Mutating a minibinder against a NigD-like beta sandwich protein

A proline on one of the target's strands marks the site, offering its nonpolar ring to two helices of the starting binder. The target is a NigD-like C-terminal beta sandwich domain-containing protein from Prevotellaceae, and the binder has 67 residues. Nothing here has been assayed: all structures and effects on binding are a model's predictions.

Target sequence: MMKRTALCLWALVAVVMLNTACNGDEKPLPNIQTMLADMTPDANGQVSELTLDDGGVKMLAKPLTGLKADSTYRIRAVYEVQAPTRISLIGCTPVLAAAPQAYAADKVRTDAVNVVSCWQGTSYINLHIGIKGTNTGKHYFGFNRGELTDNGNGTRTLHITLLHDQHGDPAYYTTEMYLSMPLKSLAGMLRPSTDSVSVSVNTFGGVAHFAFIYKE

Starting binder: MEEEYANDKEAIEALAKINLKLMKDYPEYYTKEYEKKLKSFLKEVKKRDVKIIIDIPRYANLIIPKP

Folding the sequences together gives this model.
């Protein structure tokens, strides 16, 4: 029996389990939530709250320490809700947050990814992607700020492209990751509720496009 | 003016170390498989010249709640 069959089954089970967090067992499940969030350590490197992707602020039952002051850590948080505004953090994984930049054409690399989702949160446009690579590969990501085009109806569209340079990394393993583009990095360029942001992502099945009405 | 995002090697190591502490605080939400992956990831990050954003985190789904 090939072990690849077992790996495919495991991946399918994991997806199903994530989609069926609620169950019908008699014992109630704890209130576990997953959300993208920001941590901004104080001068002592301590974090006492998360700012969630939906704009909510939750207090940590146990403050975190050992983080760098004057920085924002964007994470995918898994937490148990203890009270309306208090949570117990169970886990956190990094999310790449980067402001878009206008790159020279020879630096615009768009190596293919798989897109799971792209959505606009309160302060970010977020991407959930799958990439293929190895344990030793170096992958660079970013957002290329392209043209601001006139739509011909009094509105405009800013075109953003996901940058990905896999440096020739062989396509052995699929790894999921999250990226976020801060909306405040576009302040002054776009009119809220009027102009749009178009995010283009090169995928294994062709270029995907996601459009959002800009908000602040 | 622009807010600084912590995306470098030090930030990734700090978050992985935080997850090790959370695993000790909340063992009911972790498996031995996840623990091995997280420790292996920390060894890989320390060995490598992690430049920018990422050598991609290799740890599996962080949490599958145990029944």
């Amino acid at each position: 029996m090939m072990k690849r069959t077992a790996l495919c089954l495991w991946a399918l089970v994991a997806v199903v389990m994530l989609n069926t967090a609620c169950n019908g067992d008699e014992k109630p499940l704890p209130n576990i939530q997953t959300m993208l969030a920001d941590m901004t350590p104080d001068a002592n490197g301590q974090v006492s709250e998360l700012t969630l992707d939906d704009g909510g602020v939750k207090m940590l039952a146990k403050p975190l320490t050992g983080l760098k002051a004057d920085s924002t850590y964007r994470i995918r948080a898994v937490y148990e809700v203890q009270a309306p505004t208090r949570i117990s953090l169970i886990g956190c994984t990094p999310v790449l947050a980067a402001a878009p930049q206008a790159y020279a054409a020879d630096k615009v690399r768009t190596d293919a990814v798989n897109v799971v989702s792209c959505w606009q949160g309160t302060s970010y446009i977020n991407l959930h992607i799958g990439i293929k690579g190895t344990n030793t590969g170096k992958h660079y990501f970013g957002f290329n700020r392209g043209e601001l085009t006139d739509n011909g109806n009094g509105t405009r569209t800013l075109h953003i492209t996901l940058l990905h340079d896999q440096h020739g990394d062989p396509a052995y393993y699929t790894t999921e990751m999250y990226l976020s583009m801060p909306l405040k990095s576009l302040a002054g360029m776009l009119r809220p509720s009027t102009d749009s942001v178009s995010v283009s992502v090169n995928t294994f099945g062709g270029v995907a496009h996601f459009a959002f009405i800009y908000k602040e | 003016m622009e807010e600084e995002y912590a995306n470098d090697k030090e930030a990734i190591e700090a978050l992985a170390k935080i997850n090790l502490k959370l695993m000790k605080d909340y063992p009911e939400y972790y498996t031995k498989e996840y623990e091995k992956k997280l420790k292996s990831f920390l060894k890989e990050v320390k060995k490598r010249d992690v430049k920018i954003i990422i050598d991609i985190p290799r740890y599996a789904n962080l949490i599958i709640p145990k029944p």

Each round mutates the working design, the best binder so far, and is judged against it.

(1) Lysine in place of Glu3, with leucine in place of Pro67, appears to improve predicted binding. Glu3 hydrogen-bonds to target Thr72 and pairs with Lys184, whereas the lysine lies against target Thr40, Asp70 and Ser71. The terminal leucine reaches target Ile32 and Val78, a hydrophobic patch the proline misses, and the binder shifts, adding contacts through its third helix. Either mutation could be responsible, and both enter the working design.

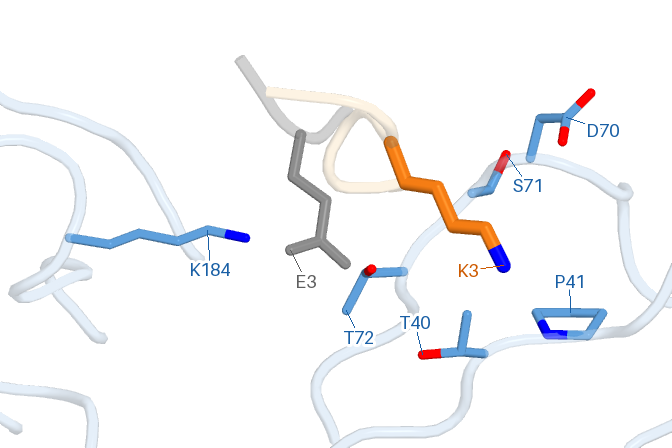
Lysine in place of Glu3 near target Thr40, Asp70 and Lys184, with the old side chain gray, the new one orange and target residues blue. These views use one predicted model apiece and draw its polar contacts as dashes; the description keeps to bonds found in a majority of the models.

(2) With phenylalanine in place of Tyr30 and aspartate in place of Arg58, interaction is predicted to be disfavoured. Phenylalanine touches target Ile90 but lacks the hydroxyl that bonds to its backbone. The shorter aspartate, in the third helix, loses arginine's contact with target Asn135, and the binder moves. Neither mutation is kept.

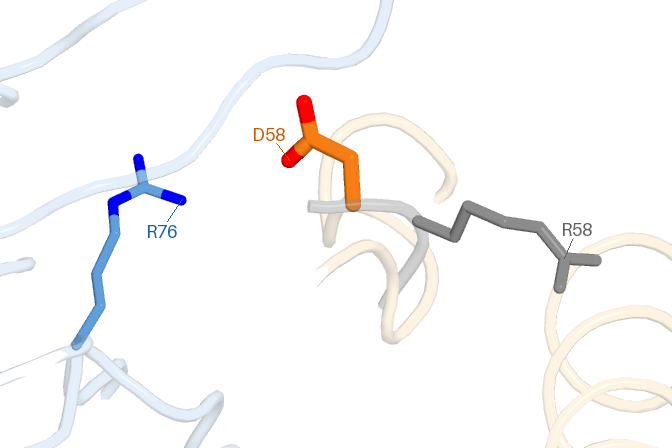
Aspartate in place of Arg58 near target Arg76, with the old binder laid onto the new pose.

(3) Following substitution of phenylalanine for Tyr5 and glutamine for Leu15, the modelled complex is far less stable. Tyr5, in the N-terminal loop, sits among target Thr72, Ala97, Tyr124 and Pro182, hydrogen-bonding to Tyr124. Leu15, in the first helix, covers target Tyr73, Ile75 and Pro94. The rejected variant cannot be placed reliably, so the lost hydroxyl and the newly polar side chain are both suspects.

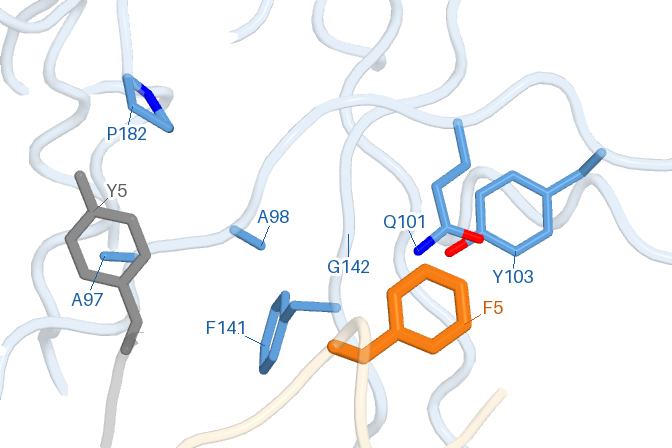
Phenylalanine in place of Tyr5, laid onto the earlier pose, near target Ala97, Phe141 and Pro182.

(4) Per the model, tyrosine in place of Ala6, with alanine in place of Ile18, probably lowers affinity. Tyrosine retains contact with target Tyr73, but binder positions 4 and 6 lose their backbone hydrogen bonds to target Thr72. Alanine is too short to cover target Leu64 and Leu67 as isoleucine does. Both mutations are dropped.

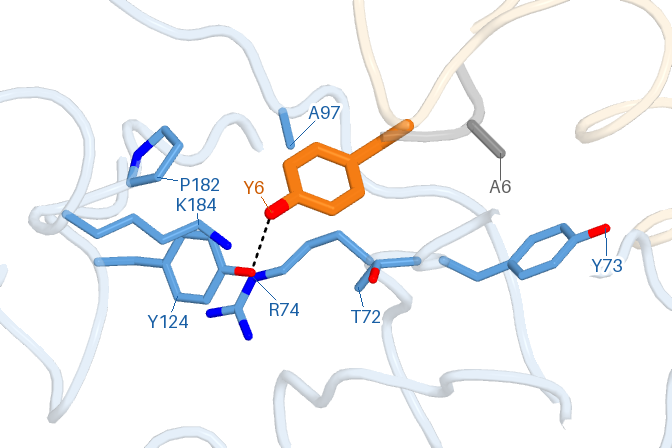
Tyrosine in place of Ala6 near target Thr72, Tyr73 and Arg74.

(5) Phenylalanine in place of Asp25, with threonine in place of Ile52, appears to leave predicted binding about the same. The aspartate's salt bridge to target Lys62 gives way to packing on that lysine, perhaps a fair exchange, while threonine loses isoleucine's contact with target Tyr140. The working design stands.

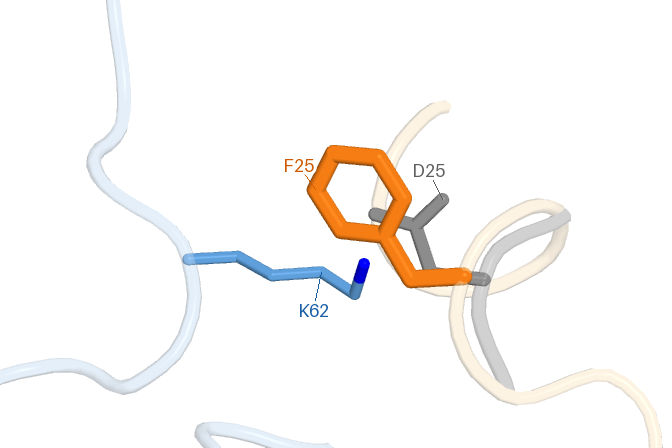
Phenylalanine in place of Asp25 beside target Lys62.

(6) With arginine in place of Tyr29 and valine in place of Ile56, interaction is expected to be essentially unaffected. Tyr29 rests on target Ile32 and Ile90 and hydrogen-bonds to Glu80; arginine bonds instead to target Ser88 and the Leu89 backbone. Valine withdraws from target Pro94 and Leu96. The new bonds may offset the lost packing, but neither mutation is adopted.

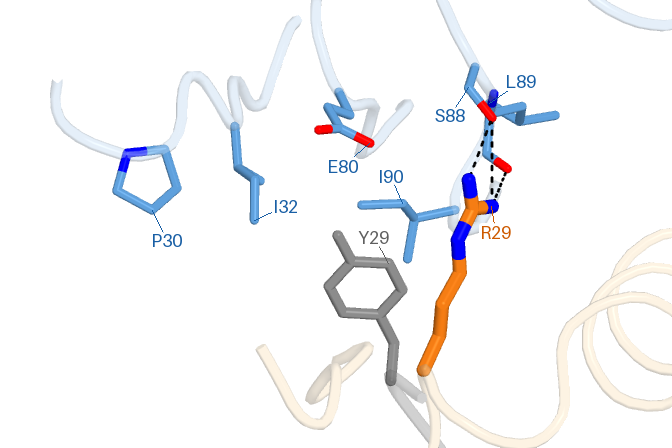
Arginine in place of Tyr29 near target Ile32, Glu80, Ser88 and Leu89.

(7) Following the introduction of serine in place of Tyr26 and tyrosine in place of Ile54, the modelled complex is about equally stable. Serine gives up the ring's contact with target Ser88, and tyrosine only grazes target His139, against which isoleucine packs. Neither original contact seems essential, and the working design is unchanged.

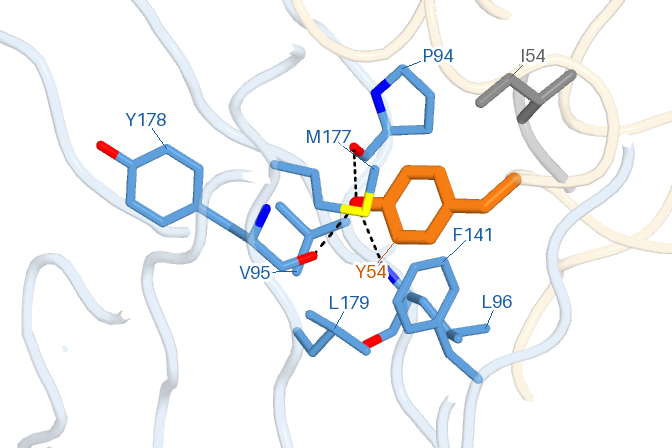
Tyrosine in place of Ile54 near target Leu96, Phe141 and Met177.

(8) Per the model, lysine in place of Ile12, with methionine in place of Ile54, probably reduces affinity. Ile12 only brushes target Pro94 and Ile54 meets target His139; neither replacement holds a contact. The binder shifts, separating its Ile18 from target Leu64 and its Ile56 from target Leu96. This wider loss of packing may explain why the pair is rejected.

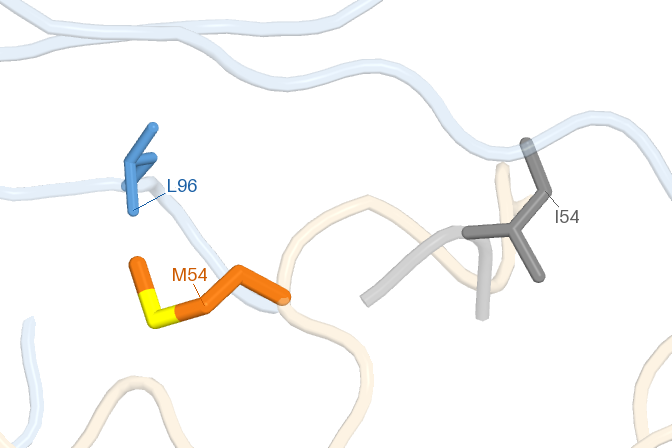
Methionine in place of Ile54 near target Leu96, with the old binder laid onto the new pose.

(9) Methionine in place of Ala11, with glutamate in place of Pro57, appears to impair predicted binding. Methionine keeps target Tyr73 and adds Pro94, but glutamate abandons target Ile131 and Met177 as the pose changes. A charge plausibly suits that nonpolar surface less well than proline does. Both are discarded.

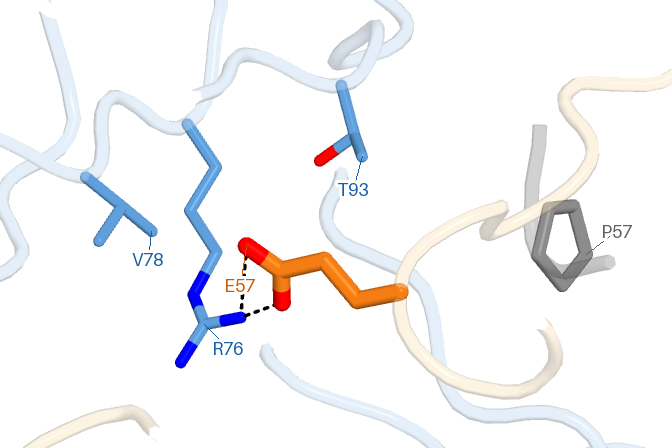
Glutamate in place of Pro57 near target Arg76, Val78 and Thr93, with the old binder laid onto the new pose.

(10) With aspartate in place of Tyr5 and tyrosine in place of Ala6, interaction is predicted to be disfavoured. Aspartate leaves the pocket at target Tyr124 and Pro182, and the new tyrosine takes it over. The binder's loop thus slips along, losing its backbone bonds to target Thr72. Refilling the pocket seems insufficient compensation, and the variant is set aside.

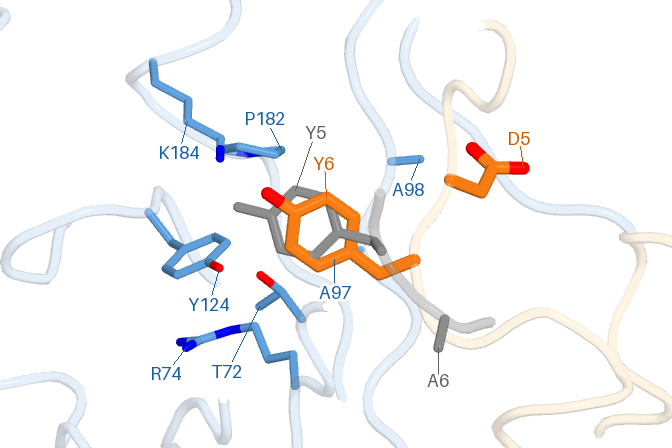
Aspartate in place of Tyr5 and tyrosine in place of Ala6 near target Thr72, Ala97, Tyr124 and Pro182.

(11) Following substitution of aspartate for Asn7 and methionine for Asp49, the modelled complex is much less stable. Asn7 lies on target Leu96 and hydrogen-bonds to the Ala97 backbone. Aspartate, whose side chain cannot donate such a bond, loses both contacts, and the binder shifts. Position 49 has no lasting contact either way, making position 7 the likelier cause. Neither mutation survives.

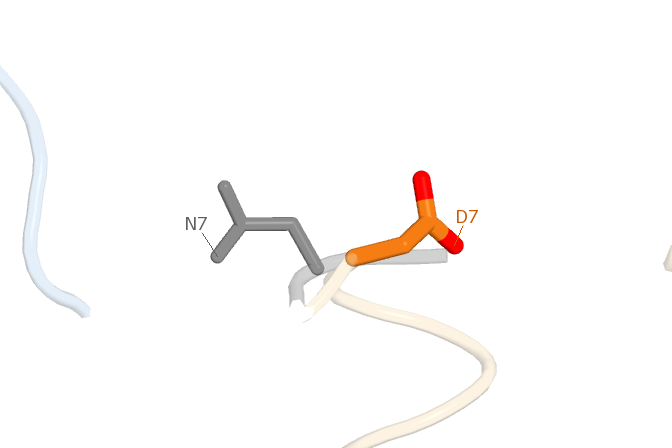
Aspartate in place of Asn7, with the old binder laid onto the new pose and no target residue close enough to draw.

(12) Per the model, glutamine in place of Leu15, with glutamate in place of Asp49, probably lowers affinity sharply. As in round 3, no dependable pose emerges. Because the second mutation is conservative and Asp49 holds no target contact, suspicion falls on glutamine, a polar amide set against the hydrophobic patch around target Pro94. The pair is rejected.

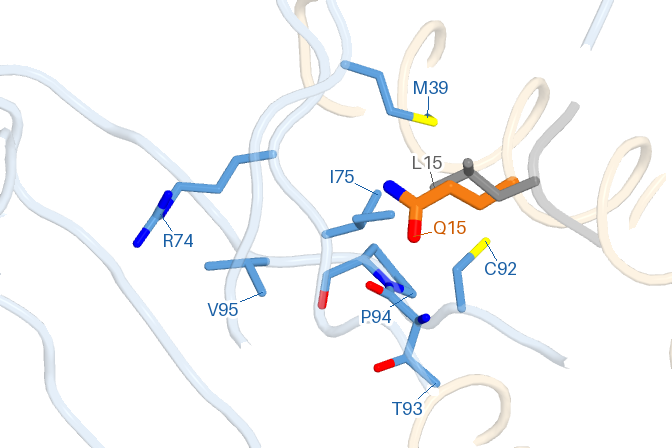
Glutamine in place of Leu15 near target Ile75, Cys92 and Pro94.

(13) Glutamate in place of Tyr34, with leucine in place of Tyr59, appears to improve predicted binding. Position 34, in the second helix, has no persistent target contact before or after. Leucine keeps target Pro94 but gives up tyrosine's contact with Thr93 and its bond to the Cys92 backbone. Binder Ala60 and Ile63 now reach target Thr93, so the smaller side chain may let the third helix settle closer, although binder Leu15 loses some packing. Both mutations join the working design.

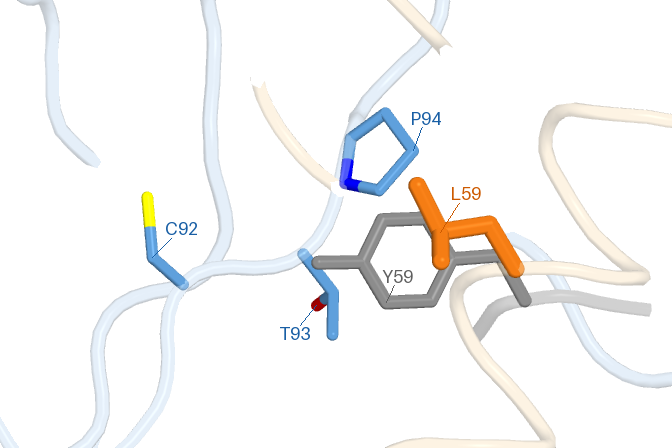
Leucine in place of Tyr59 near target Cys92, Thr93 and Pro94.

(14) With lysine in place of Pro65 and isoleucine in place of Lys66, interaction is expected to be disfavoured. Pro65, in the C-terminal tail, rests on target Val78 and Ile90, which lysine fails to hold. Isoleucine gains only a glancing contact with target Gly91, and the binder moves. Neither is retained.

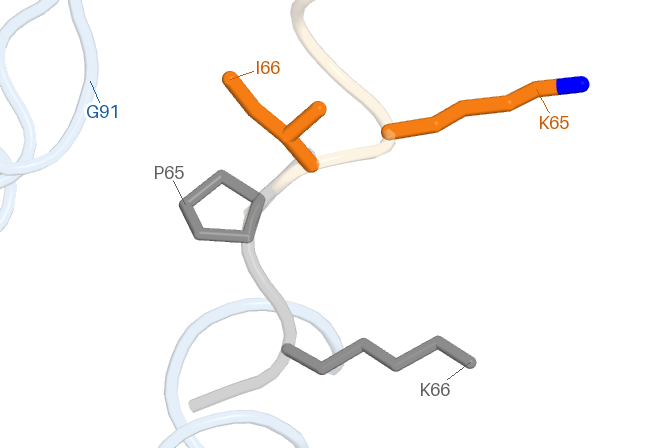
Lysine in place of Pro65 and isoleucine in place of Lys66 near target Gly91, with the old binder laid onto the new pose.

(15) Following the introduction of lysine in place of Glu2 and valine in place of Ile18, the modelled complex is about as stable. Neither residue at position 2 engages the target. Valine, unlike the alanine of round 4, still covers target Leu64 and Leu67, suggesting that a branched nonpolar side chain suffices. The working design stays.

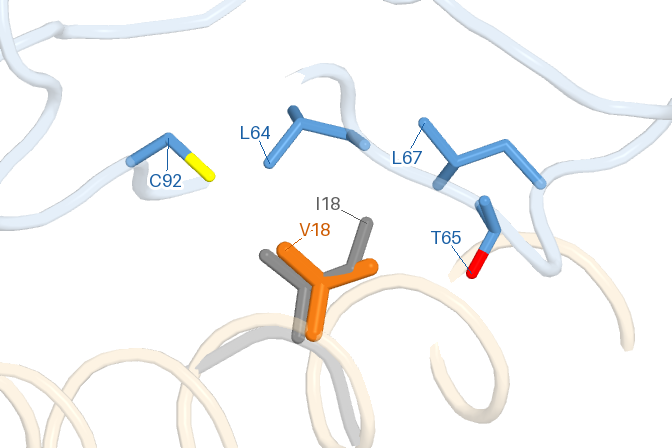
Valine in place of Ile18 near target Leu64 and Leu67.

(16) Per the model, glycine in place of Ala11, with lysine in place of Pro65, probably weakens affinity. Glycine removes the methyl group resting on target Tyr73 and may loosen the first helix. Lysine again forfeits target Val78 and Ile90, and binder Leu67 leaves target Ile32, hinting that proline positions the tail. Both are dropped.

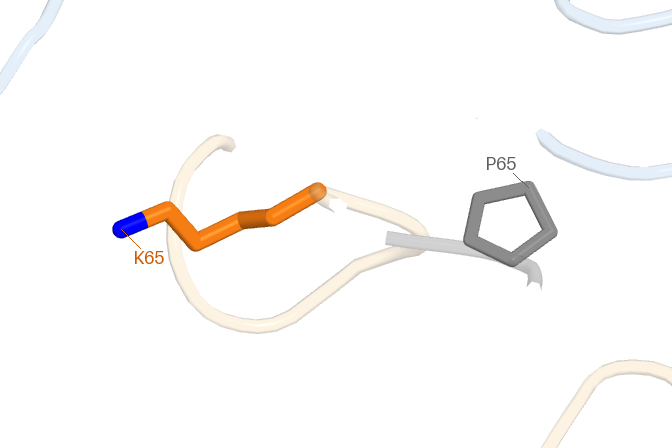
Lysine in place of Pro65, with the old binder laid onto the new pose and no target residue within drawing range.

(17) Serine in place of Tyr5, with threonine in place of Arg58, appears to impair predicted binding. Of the target pocket that tyrosine fills, serine reaches only Ala97, so a hydroxyl without the ring seems inadequate. Threonine also loses arginine's contact with target Asn135. Neither is carried forward.

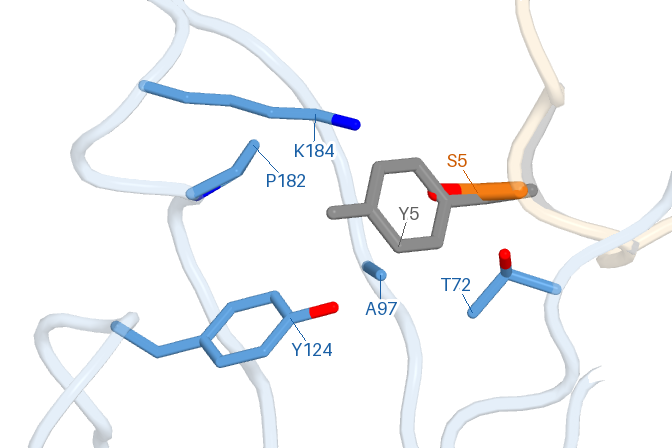
Serine in place of Tyr5 near target Ala97, Tyr124 and Pro182.

(18) With glycine in place of Asp55 and asparagine in place of Ile63, interaction is predicted to be disfavoured. Position 55 holds no target contact in either form, though glycine may destabilise the third helix. Polar asparagine loses isoleucine's packing on target Thr93, and the pose shifts. The pair is discarded.

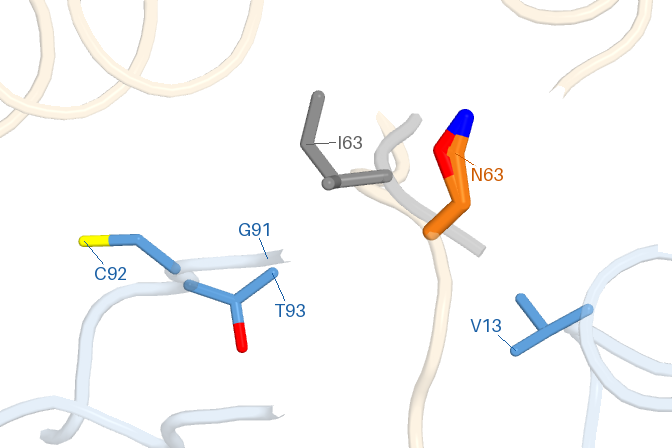
Asparagine in place of Ile63 near target Gly91, Cys92 and Thr93.

The best design overall is that of round 13, carrying Lys3, Glu34, Leu59 and Leu67. It is predicted to bind far better than the starting binder, with a confidently modelled interface.

Final binder: MEKEYANDKEAIEALAKINLKLMKDYPEYYTKEEEKKLKSFLKEVKKRDVKIIIDIPRLANLIIPKL

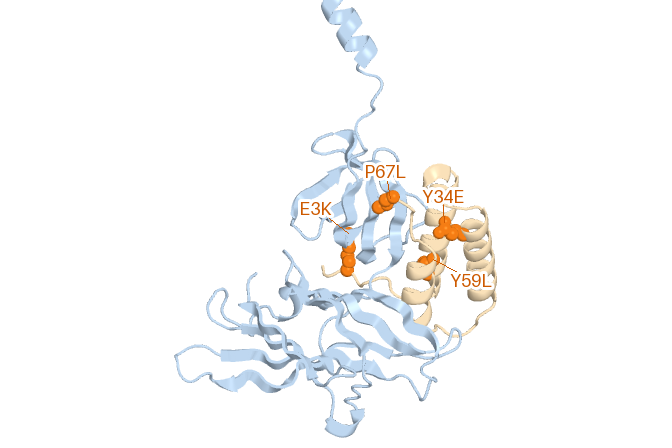
The final complex, with the target pale blue, the binder pale orange and side chains that differ from the start as orange spheres.

Although mutations always come in pairs, leaving individual contributions uncertain, the predictions favour a binder with several anchors. Its N-terminal loop should pair backbones with target Thr72 through positions 4 and 6, with tyrosine at 5 beside target Tyr124, a small residue at 6, and asparagine at 7 bonding to target Ala97. Its helices should offer nonpolar side chains: leucines at 15 and 59 against target Pro94, isoleucine or valine at 18 against target Leu64 and Leu67, and proline at 57 against target Met177. Binder Tyr30 supplies a hydroxyl to the target Ile90 backbone, while binder Ile63, Pro65 and Leu67 cover target Thr93, Val78, Ile90 and Ile32.

Binder positions 2, 25, 26 and 29 appear more tolerant. The predictions argue most strongly against glutamine at 15 and aspartate at 7, and also against replacing Tyr5 or Arg58, crowding position 6, or putting polar and charged side chains at 57, 63 and 65.